The starting design was a 67-residue helical minibinder modelled against dihydrofolate reductase from Sciscionella.

Target sequence: MTEIGLVAAVAENGVLGDRGGMPWKLPGDLARFKRFTLGHPIIMGRRTFESIGRPLPGRRNLVLSMGSGDPRVEWFSSLDQAVAAAGPGRAFVIGGATVYRAALPFADLVHLTRVHASPEGDTVWEPDLSAFTLAESTRYTEDEIPCTVELYRR

Starting binder sequence: MTREEAIKEMQKMQPGMFNSPIFPNPEEVLKYFYSLSEKSLRQVLDFYFDSEEEYQEFKRLLKIAKQ

Computed backbone of the complex, before any changes:
């Protein structure tokens, strides 16, 4: 049984931080992301993988695409196939918008960084979290842009 | 090694930041890295790298590129 978690960052205006690979100027959030996901399979779309530019260390990288590519990661044509390959335990979906939307109905938890800024961007995601309970909420001001990390569970 | 060679080596080590739409060219990527505290630089680089050797090599290349 695979427990599915989403890990995402969204701005005040709904702009999703998955199209450029590197999250905005939030070094602290990168550290928290790594700590939260380390040791678990991470599932992402092809564009997200290409934006990051290399496999992320310490985790199985499961990439969704109709084709294949970099032999250092595992390639799947569907979310269902990637989840099956992840196996029992927790797996994390880390972007982009299409994969988040497909995975949300099956997610058991959502780790959401609310970025307190309104940057320009072409991808917006406003997840419906009404089926979840907010378990934790922590504000961080250590980086140039403040953010609030929320953990939703069901 | 030259400044240009150091930038190319950094791009090989981490193409994602150098291809990011937030940074229109490599000079803006370098400017960002130079603006970071040691702690913040470590946090950014640890996202991509998991060896002390890669971390130290990237920092060395940053110093060479600072011209």
């Amino acid at each position: 049984m695979t427990e599915i978690g989403l890990v995402a960052a969204v701005a005040e205006n709904g702009v999703l931080g998955d199209r450029g690979g590197m999250p905005w100027k939030l070094p602290g959030d990168l550290a928290r992301f790594k700590r939260f996901t380390l040791g678990h399979p991470i599932i992402m779309g092809r564009r997200t993988f290409e934006s990051i530019g290399r496999p992320l260390p310490g985790r199985r990288n499961l990439v969704l695409s109709m084709g294949s590519g970099d032999p250092r990661v595992e390639w799947f044509s569907s979310l269902d196939q990637a989840v099956a390959a992840a196996g029992p335990g927790r797996a994390f979906v880390i972007g982009g918008a299409t994969v988040y939307r497909a995975a949300l109905p099956f997610a058991d938890l959502v780790h959401l960084t609310r970025v307190h800024a309104s940057p320009e961007g072409d991808t917006v995601w406003e997840p419906d979290l009404s089926a979840f309970t907010l378990a934790e909420s922590t504000r961080y001001t250590e980086d140039e842009i403040p953010c609030t990390v929320e953990l939703y569970r069901r | 090694m030259t400044r240009e060679e150091a930038i190319k080596e950094m791009q090989k080590m981490q193409p994602g930041m150098f291809n990011s739409p937030i940074f229109p060219n490599p000079e803006e990527v370098l400017k960002y890295f130079y603006s970071l505290s040691e702690k913040s630089l470590r946090q950014v680089l640890d996202f991509y790298f998991d060896s002390e050797e890669e971390y130290q090599e990237f920092k060395r290349l940053l110093k060479i590129a600072k011209q």

The binder's third helix lay across the target, with S40, Q43 and V44 against target P27, F47 among target L30, F33 and L56, and Y48 on target I52. The backbones of binder D46 and F49 hydrogen-bonded to target K34, and binder E54 formed a salt bridge with target R54. Binder M13, Q14 and P15 met the target's I52–R54 stretch. All structures and outcomes described here are computed predictions, and none has been checked in the laboratory.

The loop mutation M17→E ranked better than the starting design. Methionine had only grazed target M22, and glutamate found no steady partner. Nearby, however, binder Q14 gained hydrogen bonds to target R72 and the G53 backbone, and binder G16 formed a backbone hydrogen bond with target I52. The benefit may therefore have come from reseating the loop. This variant became the parent sequence.

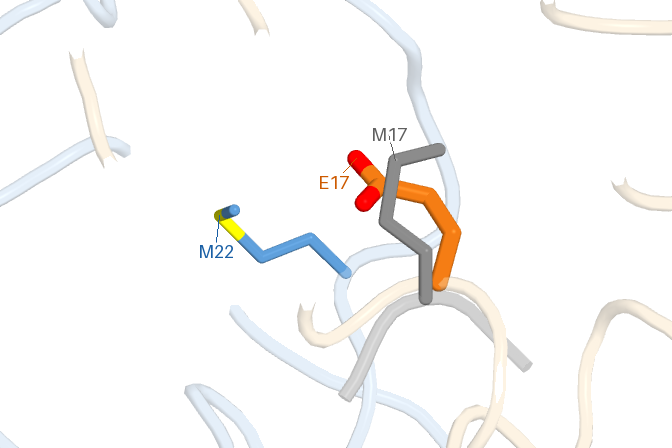
M17→E near target M22, with the old side chain in gray, the new one in orange and target residues in blue. Here and below, any dashes link polar atoms that lie close in one sampled model; only those that persist from model to model count as bonds in the text.

F49→I, just after the third helix, was a predicted loss. The backbone bond to target K34 survived, but isoleucine did not replace the ring's contact with target R54. Binder Q14 also lost its hold on target G53, R54 and R72, despite new contacts from binder P15 and I22. A flat ring probably suits the arginine better than a branched side chain.

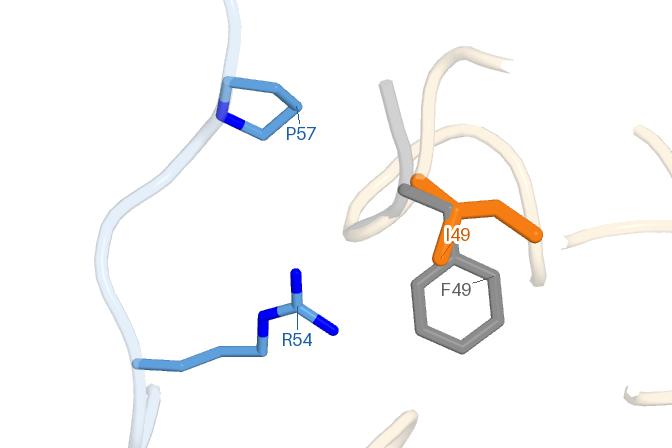
F49→I with target R54 and P57.

N19→Q, in the binder loop, was predicted to be neutral. Asparagine had brushed target E50 and G53, while the longer glutamine reached the E50 backbone with a hydrogen bond. That bond brought no evident advantage, perhaps because water can satisfy the same groups.

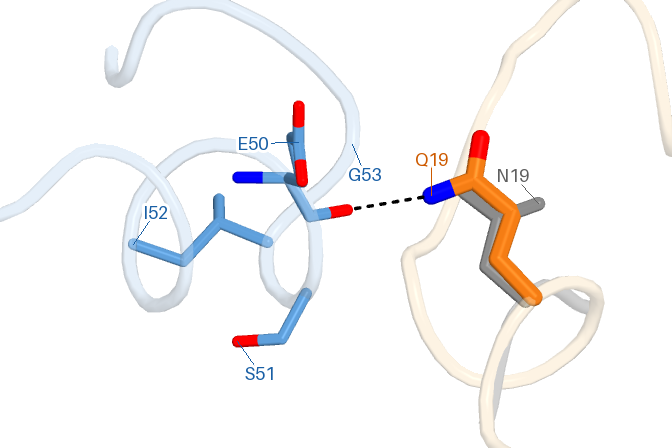
N19→Q with target E50, S51, I52 and G53.

F47→L scored below the parent sequence. From the third helix, leucine still touched target L30, F33 and L56, though binder Q14 lost its bond to target R72. The smaller side chain presumably filled this hydrophobic pocket less completely than the aromatic ring.

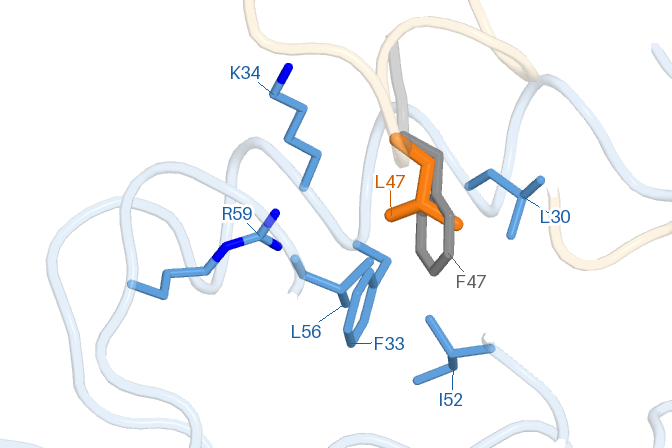
F47→L among target L30, F33 and L56.

With S40→G, the ranking was essentially unchanged. Serine in the third helix had rested against target P27, which glycine hardly reached, so this small contact appeared dispensable.

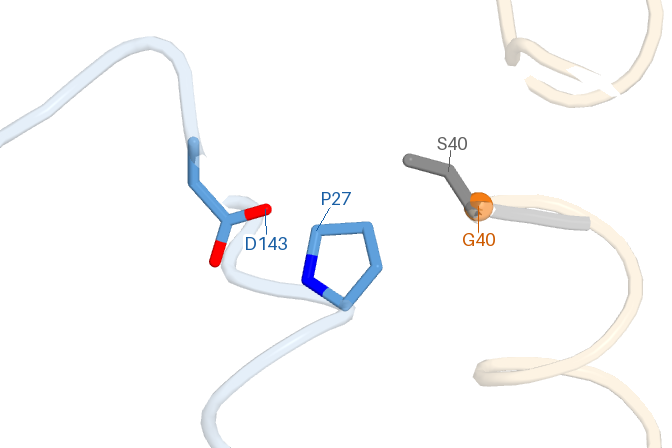
S40→G with target P27 and D143.

G16→I came out behind in the prediction. The loop's backbone bond to target I52 disappeared, isoleucine made no lasting contact, and binder Q14 let go of target G53, R54 and R72. Glycine allows close approaches and backbone angles that larger residues resist, and this loop may have depended on them.

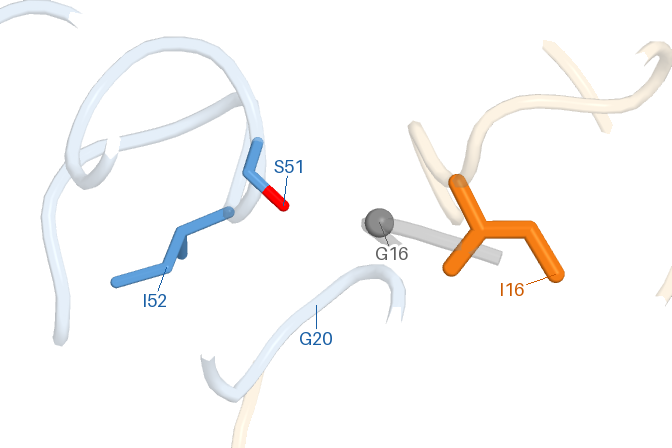
G16→I with target G20, S51 and I52.

Q43→N scored level with the parent sequence. Both amides lay against target P27 and A31 from the third helix, so the shorter one seemed to have enough reach.

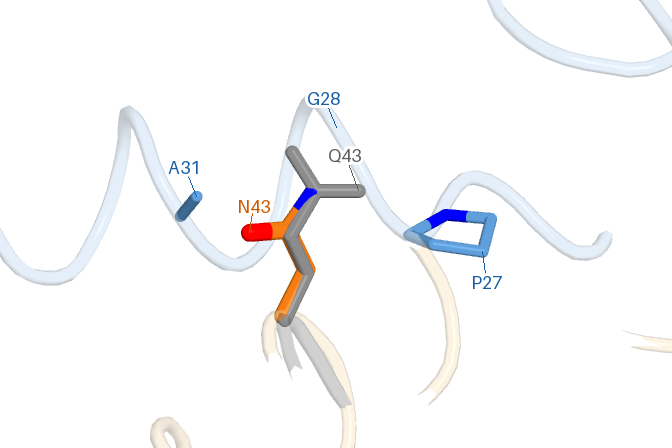
Q43→N with target P27, G28 and A31.

D46→E made no appreciable difference to the prediction. This third-helix residue bonded to target K34 through its backbone before and after, which may explain why lengthening the acidic side chain mattered little.

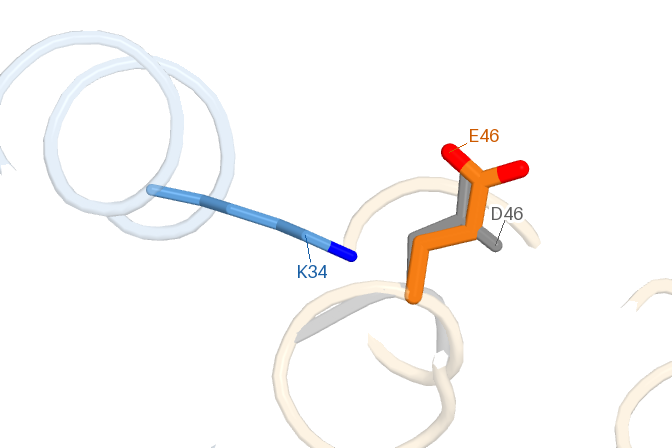
D46→E beside target K34.

Y32→F, in the second helix, ranked alongside the parent sequence. Either ring leaned on target K25, suggesting that the tyrosine hydroxyl contributed little.

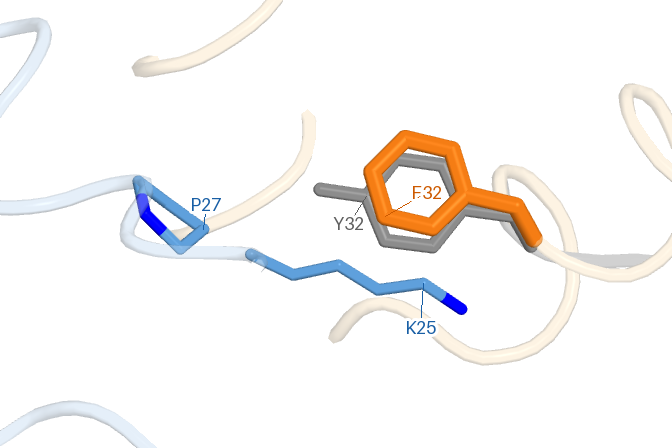
Y32→F with target K25 and P27.

F49→N was predicted to be deleterious. Like isoleucine, asparagine kept the backbone bond to target K34 but gave up the contact with target R54. Binder P15 again settled against target G53 and R54 while Q14 lost its contacts there and with R72. Similar results from polar and aliphatic replacements pointed to the missing ring as the likely cause.

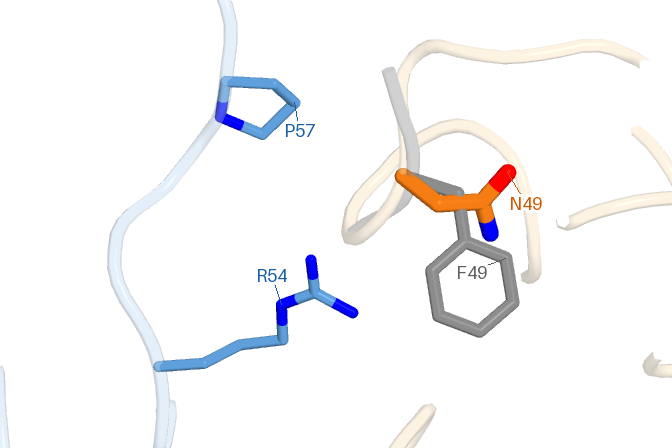
F49→N with target R54 and P57.

F47→I ranked worse than the parent sequence. Isoleucine retained target F33 but no longer reached L30 or L56, and the bond from binder Q14 to target R72 was lost. Together with the leucine variant, this suggested that the pocket needed phenylalanine's size and shape as well as its hydrophobicity.

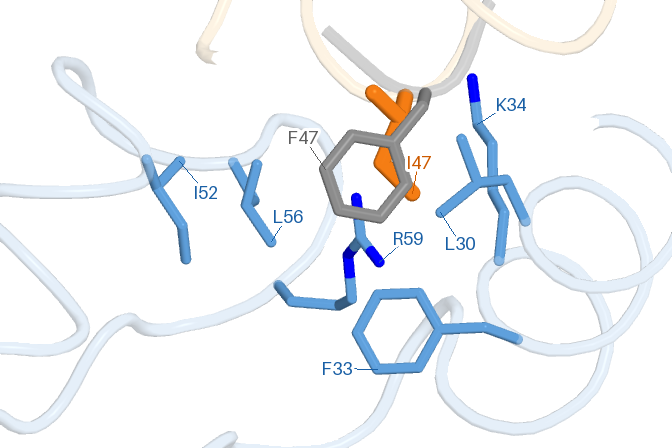
F47→I among target L30, F33 and L56.

The loop mutation I22→V produced neither a predicted gain nor a loss. Isoleucine had touched target M22 and P23, whereas valine met target G21. This edge of the interface apparently accepted either arrangement.

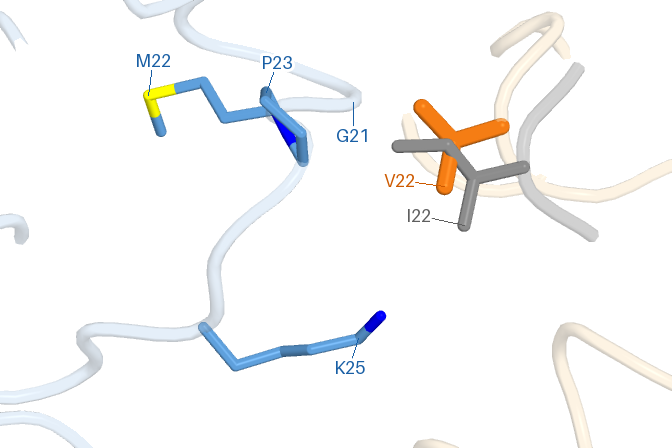
I22→V with target G21, M22, P23 and K25.

For N19→W, the prediction was a loss. Tryptophan found no stable contact where asparagine had skimmed target E50 and G53. Binder E17 gained a backbone bond to target S51, but binder Q14 parted from target G53, R54 and R72. Since glutamine had been tolerated, the bulky indole probably displaced the loop.

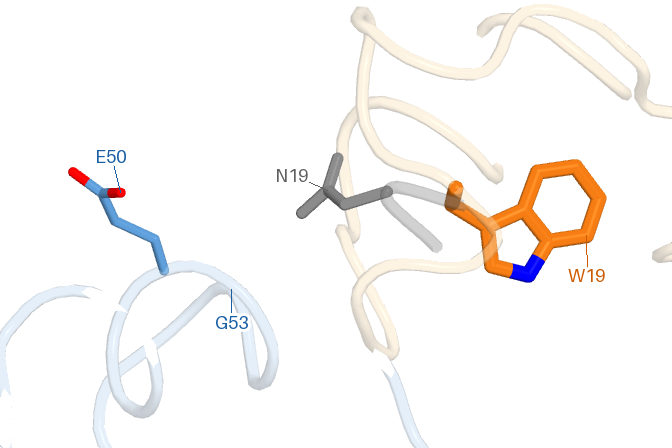
N19→W with target E50 and G53.

Y48→D scored far below the parent sequence. Tyrosine in the third helix had covered target I52 and R54 and bonded to R54 through its backbone. With aspartate, the binder could no longer be placed reliably, so there were no new contacts to interpret. Losing a broad ring and putting a charge beside hydrophobic I52 could both have been costly.

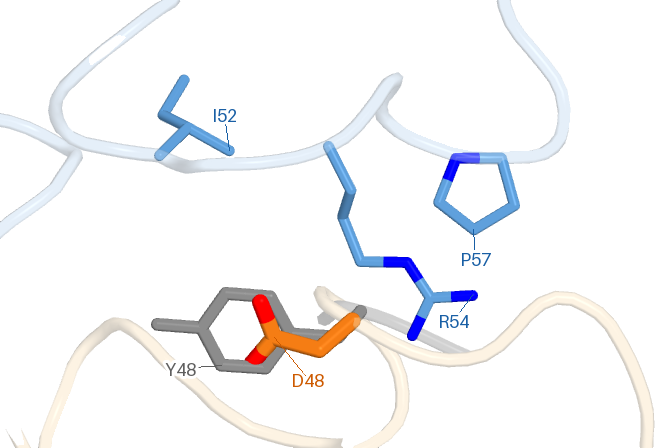
Y48→D with target I52, R54 and P57.

F23→Q came out about even in the prediction. The loop phenylalanine had lain against target K25, and glutamine made no persistent contact. This aromatic contact therefore seemed expendable.

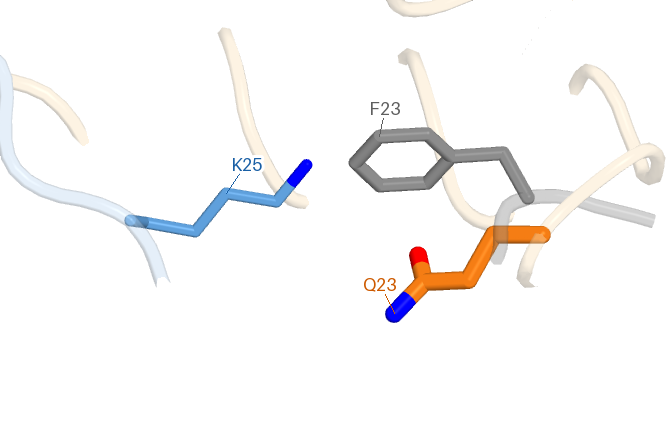
F23→Q beside target K25.

P15→I came out ahead in the prediction. Both loop residues only brushed target I52, and the variant lost the hydrogen bonds from binder Q14 to the target G53 backbone and from the binder Y48 backbone to target R54. The contacts did not explain the gain, although removing proline's constraint may have relaxed the loop. This variant, carrying M17→E and P15→I, became the parent sequence.

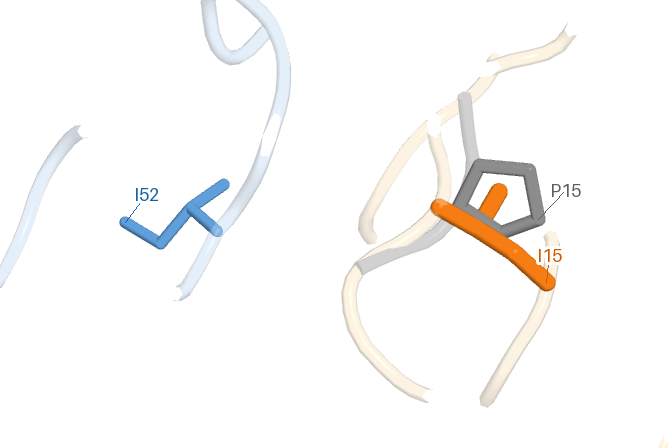
P15→I beside target I52.

G16→H ranked worse than this parent sequence. Histidine touched target G20 and S51 and hydrogen-bonded to the S51 backbone, but glycine's backbone bond to target I52 was gone. Binder Q14 regained target G53 while losing R72, and binder Y48 came off target I52. As with isoleucine, adding a side chain appeared to disturb the loop's fit, even though this one made contacts of its own.

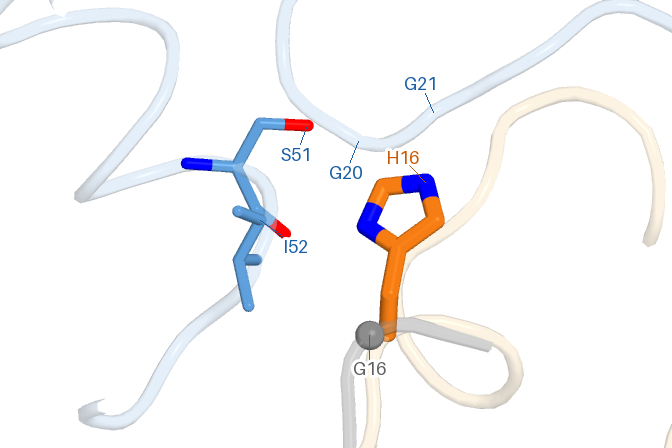
G16→H with target G20, G21, S51 and I52.

M13→R, in the first helix, was neutral in the prediction. Its hydrogen bond to target R54 came from the backbone and persisted with arginine, which plausibly explained the tolerance. Binder V44 lost contact with target L30 at no evident cost.

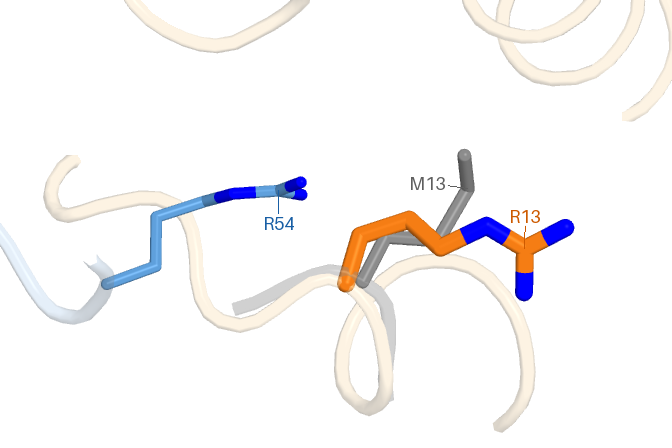
M13→R beside target R54.

The best design overall carried M17→E and P15→I and no other mutations. It ranked far better than the starting design, and its interface was predicted with confidence.

Final binder sequence: MTREEAIKEMQKMQIGEFNSPIFPNPEEVLKYFYSLSEKSLRQVLDFYFDSEEEYQEFKRLLKIAKQ

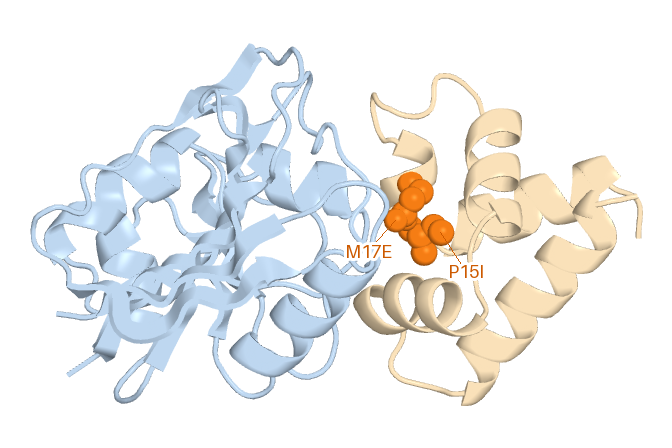
The final complex, with the target in pale blue, the binder in pale orange and the side chains that differ from the start as orange spheres.

For this target, the predictions favored an aromatic core on the binder: F47 in the pocket formed by target L30, F33 and L56, Y48 over target I52 and R54, and F49 against target R54. They disfavored smaller aliphatic residues at 47, isoleucine or asparagine at 49, and especially aspartate at 48. Backbone bonds to target K34 and R54 and the salt bridge from binder E54 surrounded this core, although the salt bridge was never varied.

In the binder loop, the predictions favored isoleucine at 15, glycine at 16, glutamate at 17 and a modest amide rather than a bulky ring at 19. Binder Q14's hydrogen bond to target R72 vanished in every lower-ranked variant that could be reliably placed, making it a useful sign of a well-seated loop, though not a demonstrated cause. Binder positions 13, 22, 23, 32, 40, 43 and 46 each tolerated the substitution tried. Overall, the predictions favored preserving the aromatic core and the loop's close backbone fit to target I52 over adding contacts at the edges.